The target is an Hpt domain-containing protein from Thiomicrorhabdus, possibly represented here by a single domain. The binding site is an almost entirely helical surface whose nonpolar residues are bordered by several acidic side chains.

Target sequence: MHVDIDNLDMLKDIIGEELTDVLNIYMETTPDIILKLQEAVATQSVSTVESQAHTLKGSAANIGANQLSMISAELEQKAKHSDMDSLPGLLSKIETESKAVELALADYIKTF

The starting design is a 67-residue minibinder: QAREDLKKKIEEFRKKFRKFLKKARRILAADAEFEEDGGEGSDSKADDILDFLQFFLKIARILARLA

Structures and outcomes alike are computed, so every statement about binding is a prediction from a modeled interface, not a measurement. Each candidate is compared with the parent, the best design up to that point. Residues belong to the binder unless assigned to the target.

At the start, the binder's first helix runs from target Ile14 past Glu18 and Asp21 to Ile25 and Thr29. Its second helix also covers target Ile14 and reaches Met10, Leu11, Val22, Thr55, Ser59 and Asn62.

The first candidate, Ile10→Phe + Leu28→Ile, is a far poorer predicted binder. In the parent, Ile10 rests on target Ile14, and Leu28 on target Ile25 and Thr29. The candidate cannot be placed reliably on the target, so its contacts are unknown. Either the bulkier ring or the β-branched isoleucine could spoil the fit.

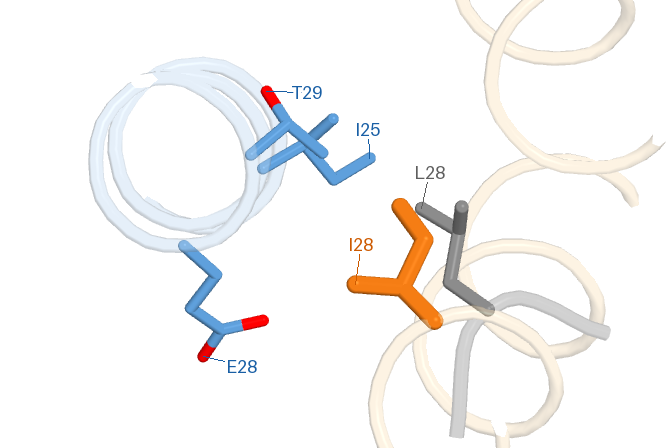
Leu28→Ile beside target Ile25, Glu28 and Thr29, with the old side chain gray, the new one orange and target residues blue. Throughout, dashed lines are the polar contacts of just the one model drawn; the text counts only contacts that most of the models share.

Phe13→Leu + Asp43→Glu + Leu50→Ile is predicted to bind much worse. Glu43 gains a salt bridge to target Lys36 and a hydrogen bond to target Gln52. Ile50 keeps the contact with target Ser59, adding Gly58 and a backbone hydrogen bond to Asn62. However, Leu13 only grazes target Ile14, on which Phe13 sits, and Leu63 loses that residue too. Poorer burial of this nonpolar side chain may outweigh the polar gains.

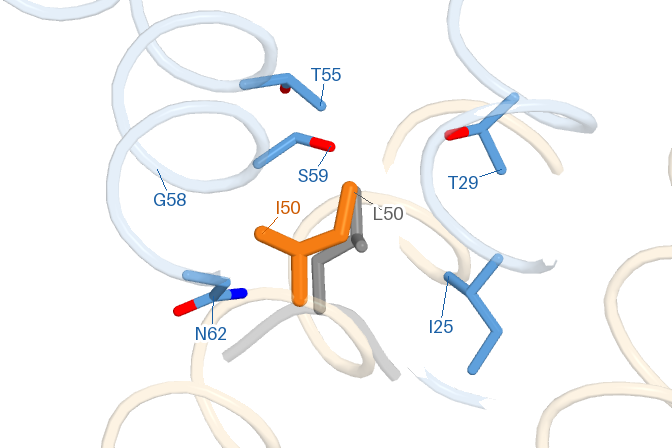
Leu50→Ile with target Ile25, Thr29, Thr55, Gly58, Ser59 and Asn62.

Asp43→Tyr leaves predicted binding about the same. The aspartate has no consistent partner, whereas the tyrosine lies against target Lys36 and Gln52. Reaching these polar side chains apparently adds little, and the change is not kept.

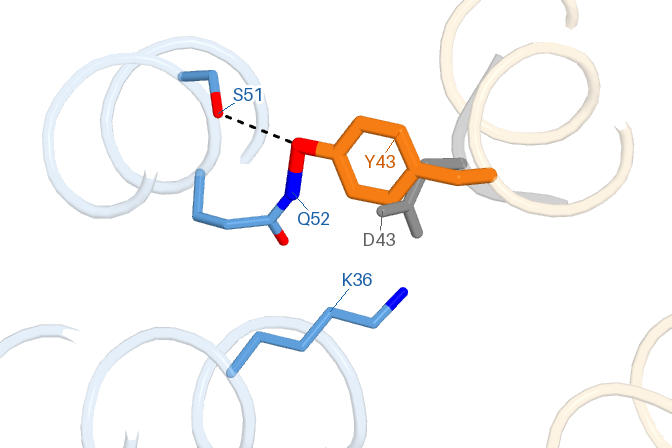
Asp43→Tyr near target Lys36, Ser51 and Gln52.

Leu57→Ser + Ala60→Trp is computed to be strongly unfavorable. The parent's Leu57 fits among target Leu11, Val22 and Asn62, while Ala60 lies against target Ile14. No dependable arrangement emerges for the candidate. Serine probably leaves a nonpolar space unfilled, and tryptophan may be too large for the alanine's place.

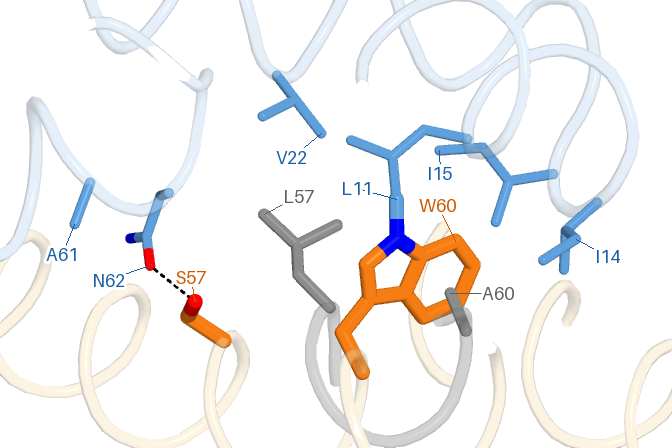
Leu57→Ser and Ala60→Trp among target Leu11, Ile14, Ile15, Val22 and Asn62.

Arg18→Lys is essentially neutral by the score. Lysine still lies along target Glu18 but lacks the arginine's salt bridge. Elsewhere, Gln54 meets target Asn62 and Leu57 loses target Val22. The salt bridge thus seems dispensable, although the parent retains arginine.

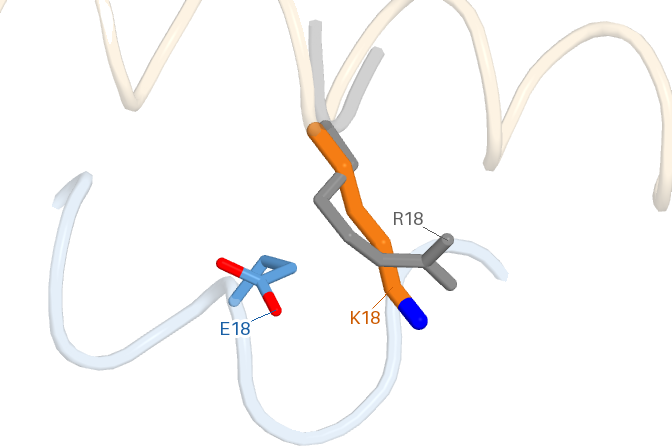
Arg18→Lys next to target Glu18.

Arg25→Lys is predicted to stabilize the complex and becomes the parent. Arginine makes only marginal contact with target Asp21, whereas lysine settles against it and forms a salt bridge. Since both are positive, the gain probably comes from better placement of the charge.

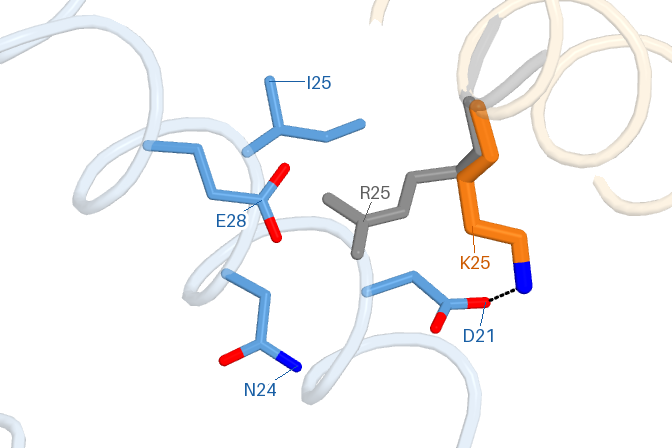
Arg25→Lys with target Asp21, Asn24, Ile25 and Glu28.

Gly38→Val has no appreciable effect on predicted binding. Neither residue at this loop position maintains contact with the target, and glycine stays.

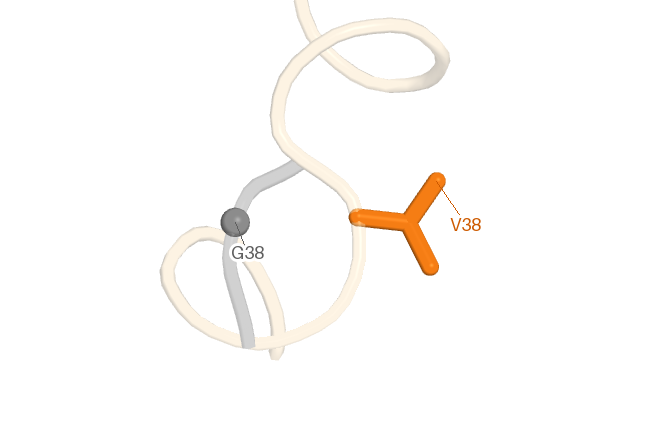
Gly38→Val, with no target residue near enough to be drawn.

Arg18→Glu + Leu57→Phe + Ala60→Trp is markedly inferior by the score, and its placement on the target is uncertain. Glutamate replaces a salt-bridge partner of target Glu18 with a like charge. The two aromatic rings may also crowd target Leu11, Ile14 and Val22, where leucine and alanine fit. The three effects cannot be separated.

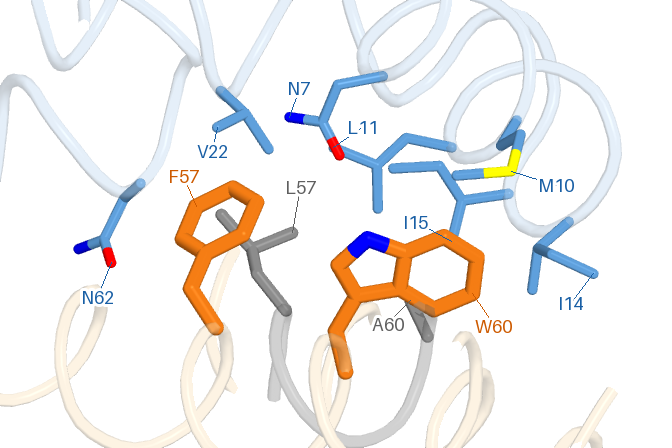
Leu57→Phe and Ala60→Trp amid target Met10, Leu11, Ile14, Ile15, Val22 and Asn62.

Phe17→Leu + Glu40→Asp + Asp47→Arg is predicted to bind about as well as the parent and is not retained. Leu17 keeps target Ile15 but loses target Val22, which Leu21 now reaches, perhaps in compensation. Arg47 trades a hydrogen bond to target Thr55 for glancing contacts nearby. Position 40 has no steady partner in either form.

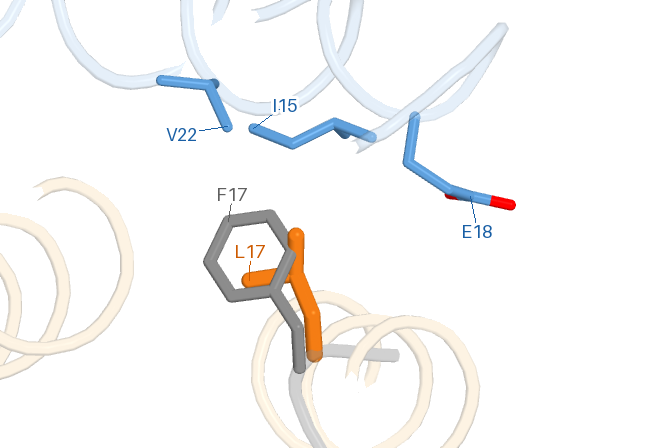
Phe17→Leu beside target Ile15, Glu18 and Val22.

Phe13→Leu + Arg14→Phe + Ala60→Ser is predicted to destabilize the complex severely, and no trustworthy bound structure results. All three original residues touch target Ile14, and Arg14 also donates hydrogen bonds to the target backbone at Asp13 and Ile14. Phenylalanine cannot supply those bonds, and a smaller residue at 13 and a polar one at 60 plausibly weaken the nonpolar enclosure.

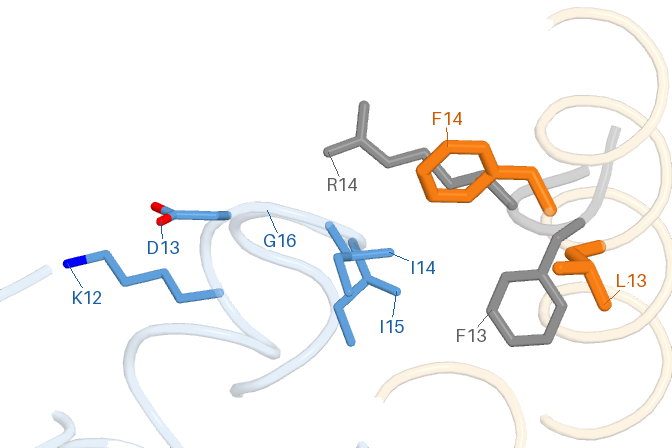
Phe13→Leu and Arg14→Phe along the target segment from Lys12 to Gly16.

Ile10→Arg is a poorer predicted binder. Arginine still contacts target Ile14 and adds a hydrogen bond to the backbone of target Asp13. Arg14, however, exchanges its bond to the backbone of target Ile14 for one to Ile15 and a salt bridge with Glu18, while Leu63 loses target Ile14. The new polar contacts apparently do not repay the disturbance around that isoleucine.

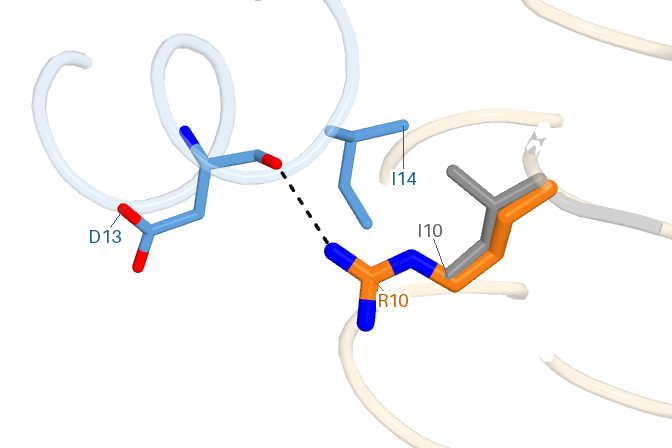
Ile10→Arg near target Asp13 and Ile14.

Ala46→Ile + Ala67→Gln is computed to be favorable, and both changes are carried forward. The C-terminal glutamine hydrogen-bonds to target Asp13, which alanine's side chain cannot do. Position 46 has no lasting target contact before or after. The new bond is the visible explanation, though a contribution from isoleucine is not excluded.

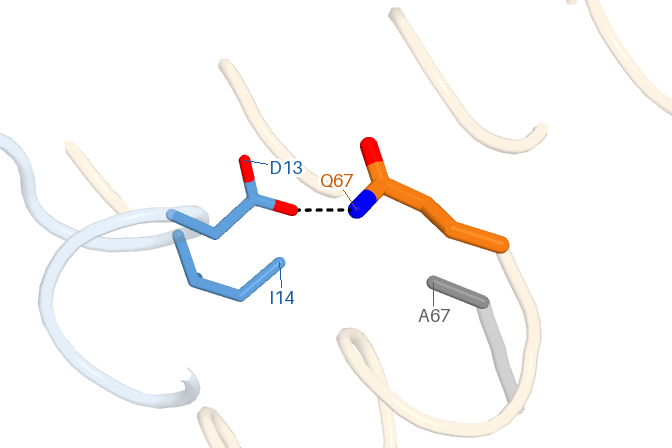
Ala67→Gln beside target Asp13 and Ile14.

Arg18→Trp + Asp47→Tyr + Leu53→Trp is predicted to bind far worse, with no well-defined complex. The changes remove side chains that bond to target Glu18 and Thr55 and put a large ring where Leu53 meets target Val22. Earlier candidates lose those two bonds without evident cost, so added bulk is the likelier cause, though its location is unresolved.

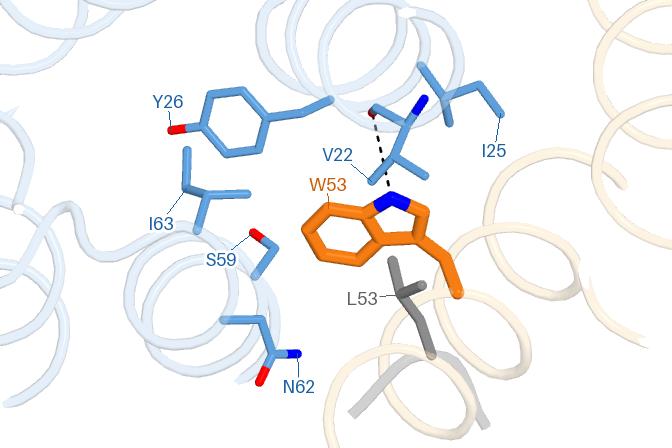
Leu53→Trp among target Val22, Ile25, Tyr26, Ser59, Asn62 and Ile63.

Asp43→Met + Asp47→Lys + Arg61→Met is superior by the score and becomes the parent. Met43 gives up a salt bridge that Asp43 has by now formed with target Lys36, and instead lies across target Asp32, Ile33 and Lys36. Ile46 also reaches target Asp32. Met61 loses the arginine's hydrogen bond to target Asn7 but fits against Asn7, Met10 and Leu11. Lys47 only brushes target Thr55, the aspartate's hydrogen-bond partner. Flexible nonpolar side chains may suit these patches better than charged ones, but no single change can be credited.

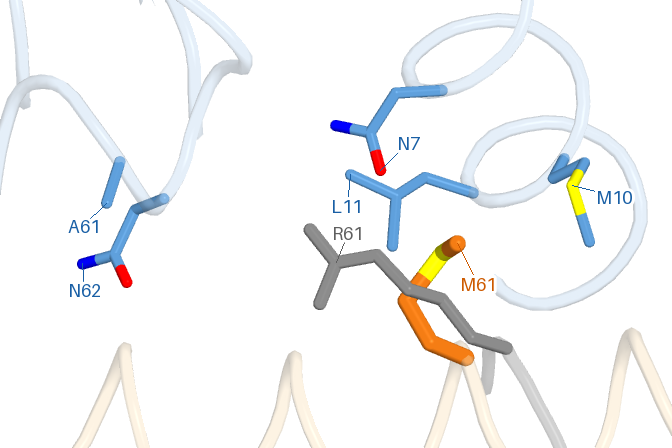
Arg61→Met with target Asn7, Met10, Leu11, Ala61 and Asn62.

Gly38→Val, applied to this parent, leaves the predicted stability of the complex about the same. Valine now touches target Asp32 and Lys36 and forms a backbone hydrogen bond to the latter. These contacts do not explain the lack of gain, and the change is not kept.

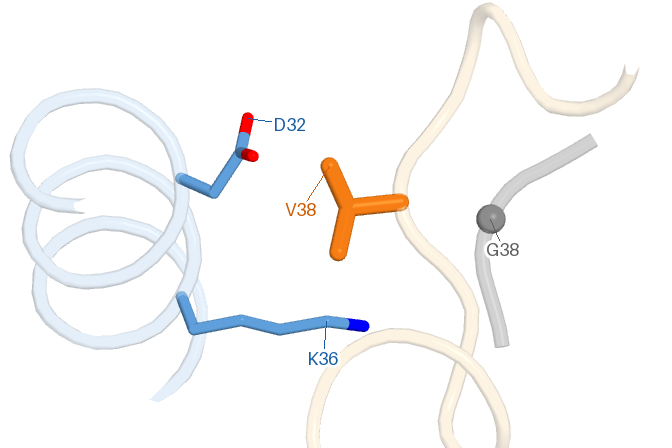
Gly38→Val near target Asp32 and Lys36.

Arg14→Phe + Phe17→Lys is computed to be highly unfavorable, and the binder's position cannot be established. Phenylalanine cannot reproduce the hydrogen bond from Arg14 to the backbone of target Ile14. Lysine brings a charge to where Phe17 covers target Ile15 and Val22 alongside Glu18. Both changes plausibly mismatch the local chemistry.

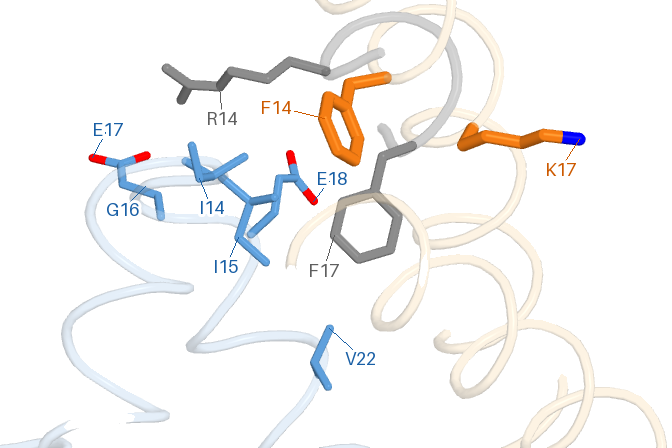
Arg14→Phe and Phe17→Lys with target Ile14 through Glu18, and Val22.

Phe17→Val + Lys25→Tyr + Leu57→Met is a much poorer predicted binder. Val17 scarcely reaches target Ile15 and loses target Glu18 and Val22. Tyr25 replaces the salt bridge to target Asp21 with hydrogen bonds and also touches target Ile25. Met57 keeps target Leu11 and Val22, exchanging Asn62 for Ile15. Leu21 and Leu53 gain contacts with target Val22 and Ile25, respectively, but these probably cannot offset the smaller residue at 17 and the lost charge pair.

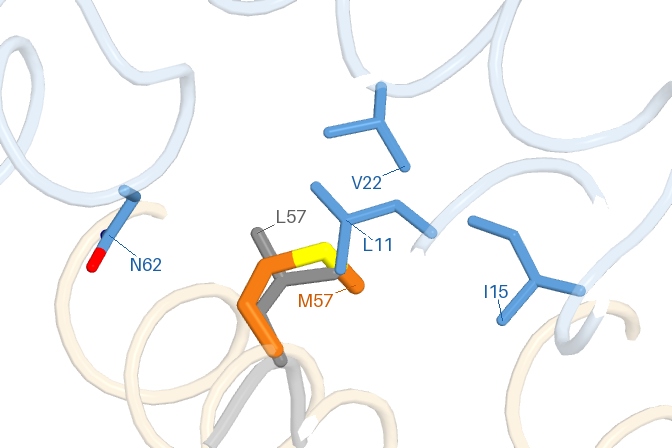
Leu57→Met among target Leu11, Ile15, Val22 and Asn62.

The best design overall carries Arg25→Lys + Asp43→Met + Ala46→Ile + Asp47→Lys + Arg61→Met + Ala67→Gln. It is predicted to bind far better than the starting design, and its interface is modeled with confidence.

Final sequence: QAREDLKKKIEEFRKKFRKFLKKAKRILAADAEFEEDGGEGSMSKIKDILDFLQFFLKIAMILARLQ

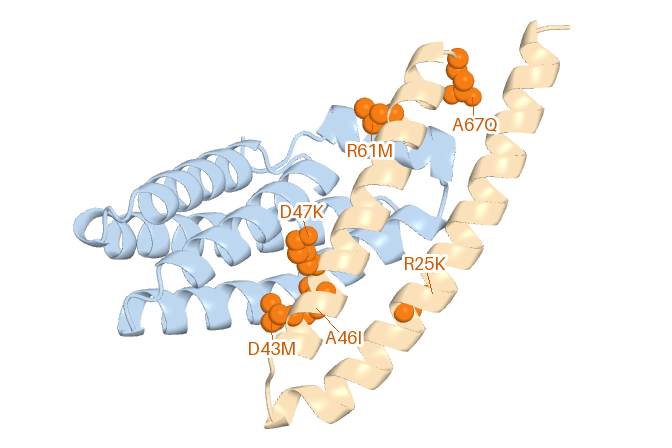
The whole final complex, with the target pale blue, the binder pale orange and side chains that differ from the start as orange spheres.

The predictions favor a close nonpolar enclosure of target Ile14 by binder Ile10, Phe13, Ala60, Leu63 and Ala64, with Arg14 bonding to the target backbone. The adjoining patch of target Leu11, Ile15 and Val22 is suited by phenylalanine, or possibly leucine, at binder position 17 and leucines at 53 and 57. Leu28 and Leu50 extend the interface over target Ile25, Thr29 and Ser59. At the margins, the models favor Lys25 against target Asp21, the only improvement isolated to one change. They also favor, within combinations, Gln67 beside target Asp13 and methionines at 43 and 61 over target Ile33 and Met10, respectively.

The predictions disfavor arginine at position 10. They also argue against large rings at 53, 57 or 60, serine at 57 or 60, leucine at 13, phenylalanine at 14, and valine or lysine at 17, although each of these appears only in combination. Extra contacts from positions 38 and 43 do not by themselves ensure better predicted binding, and new polar bonds do not appear to compensate for a disturbed nonpolar center.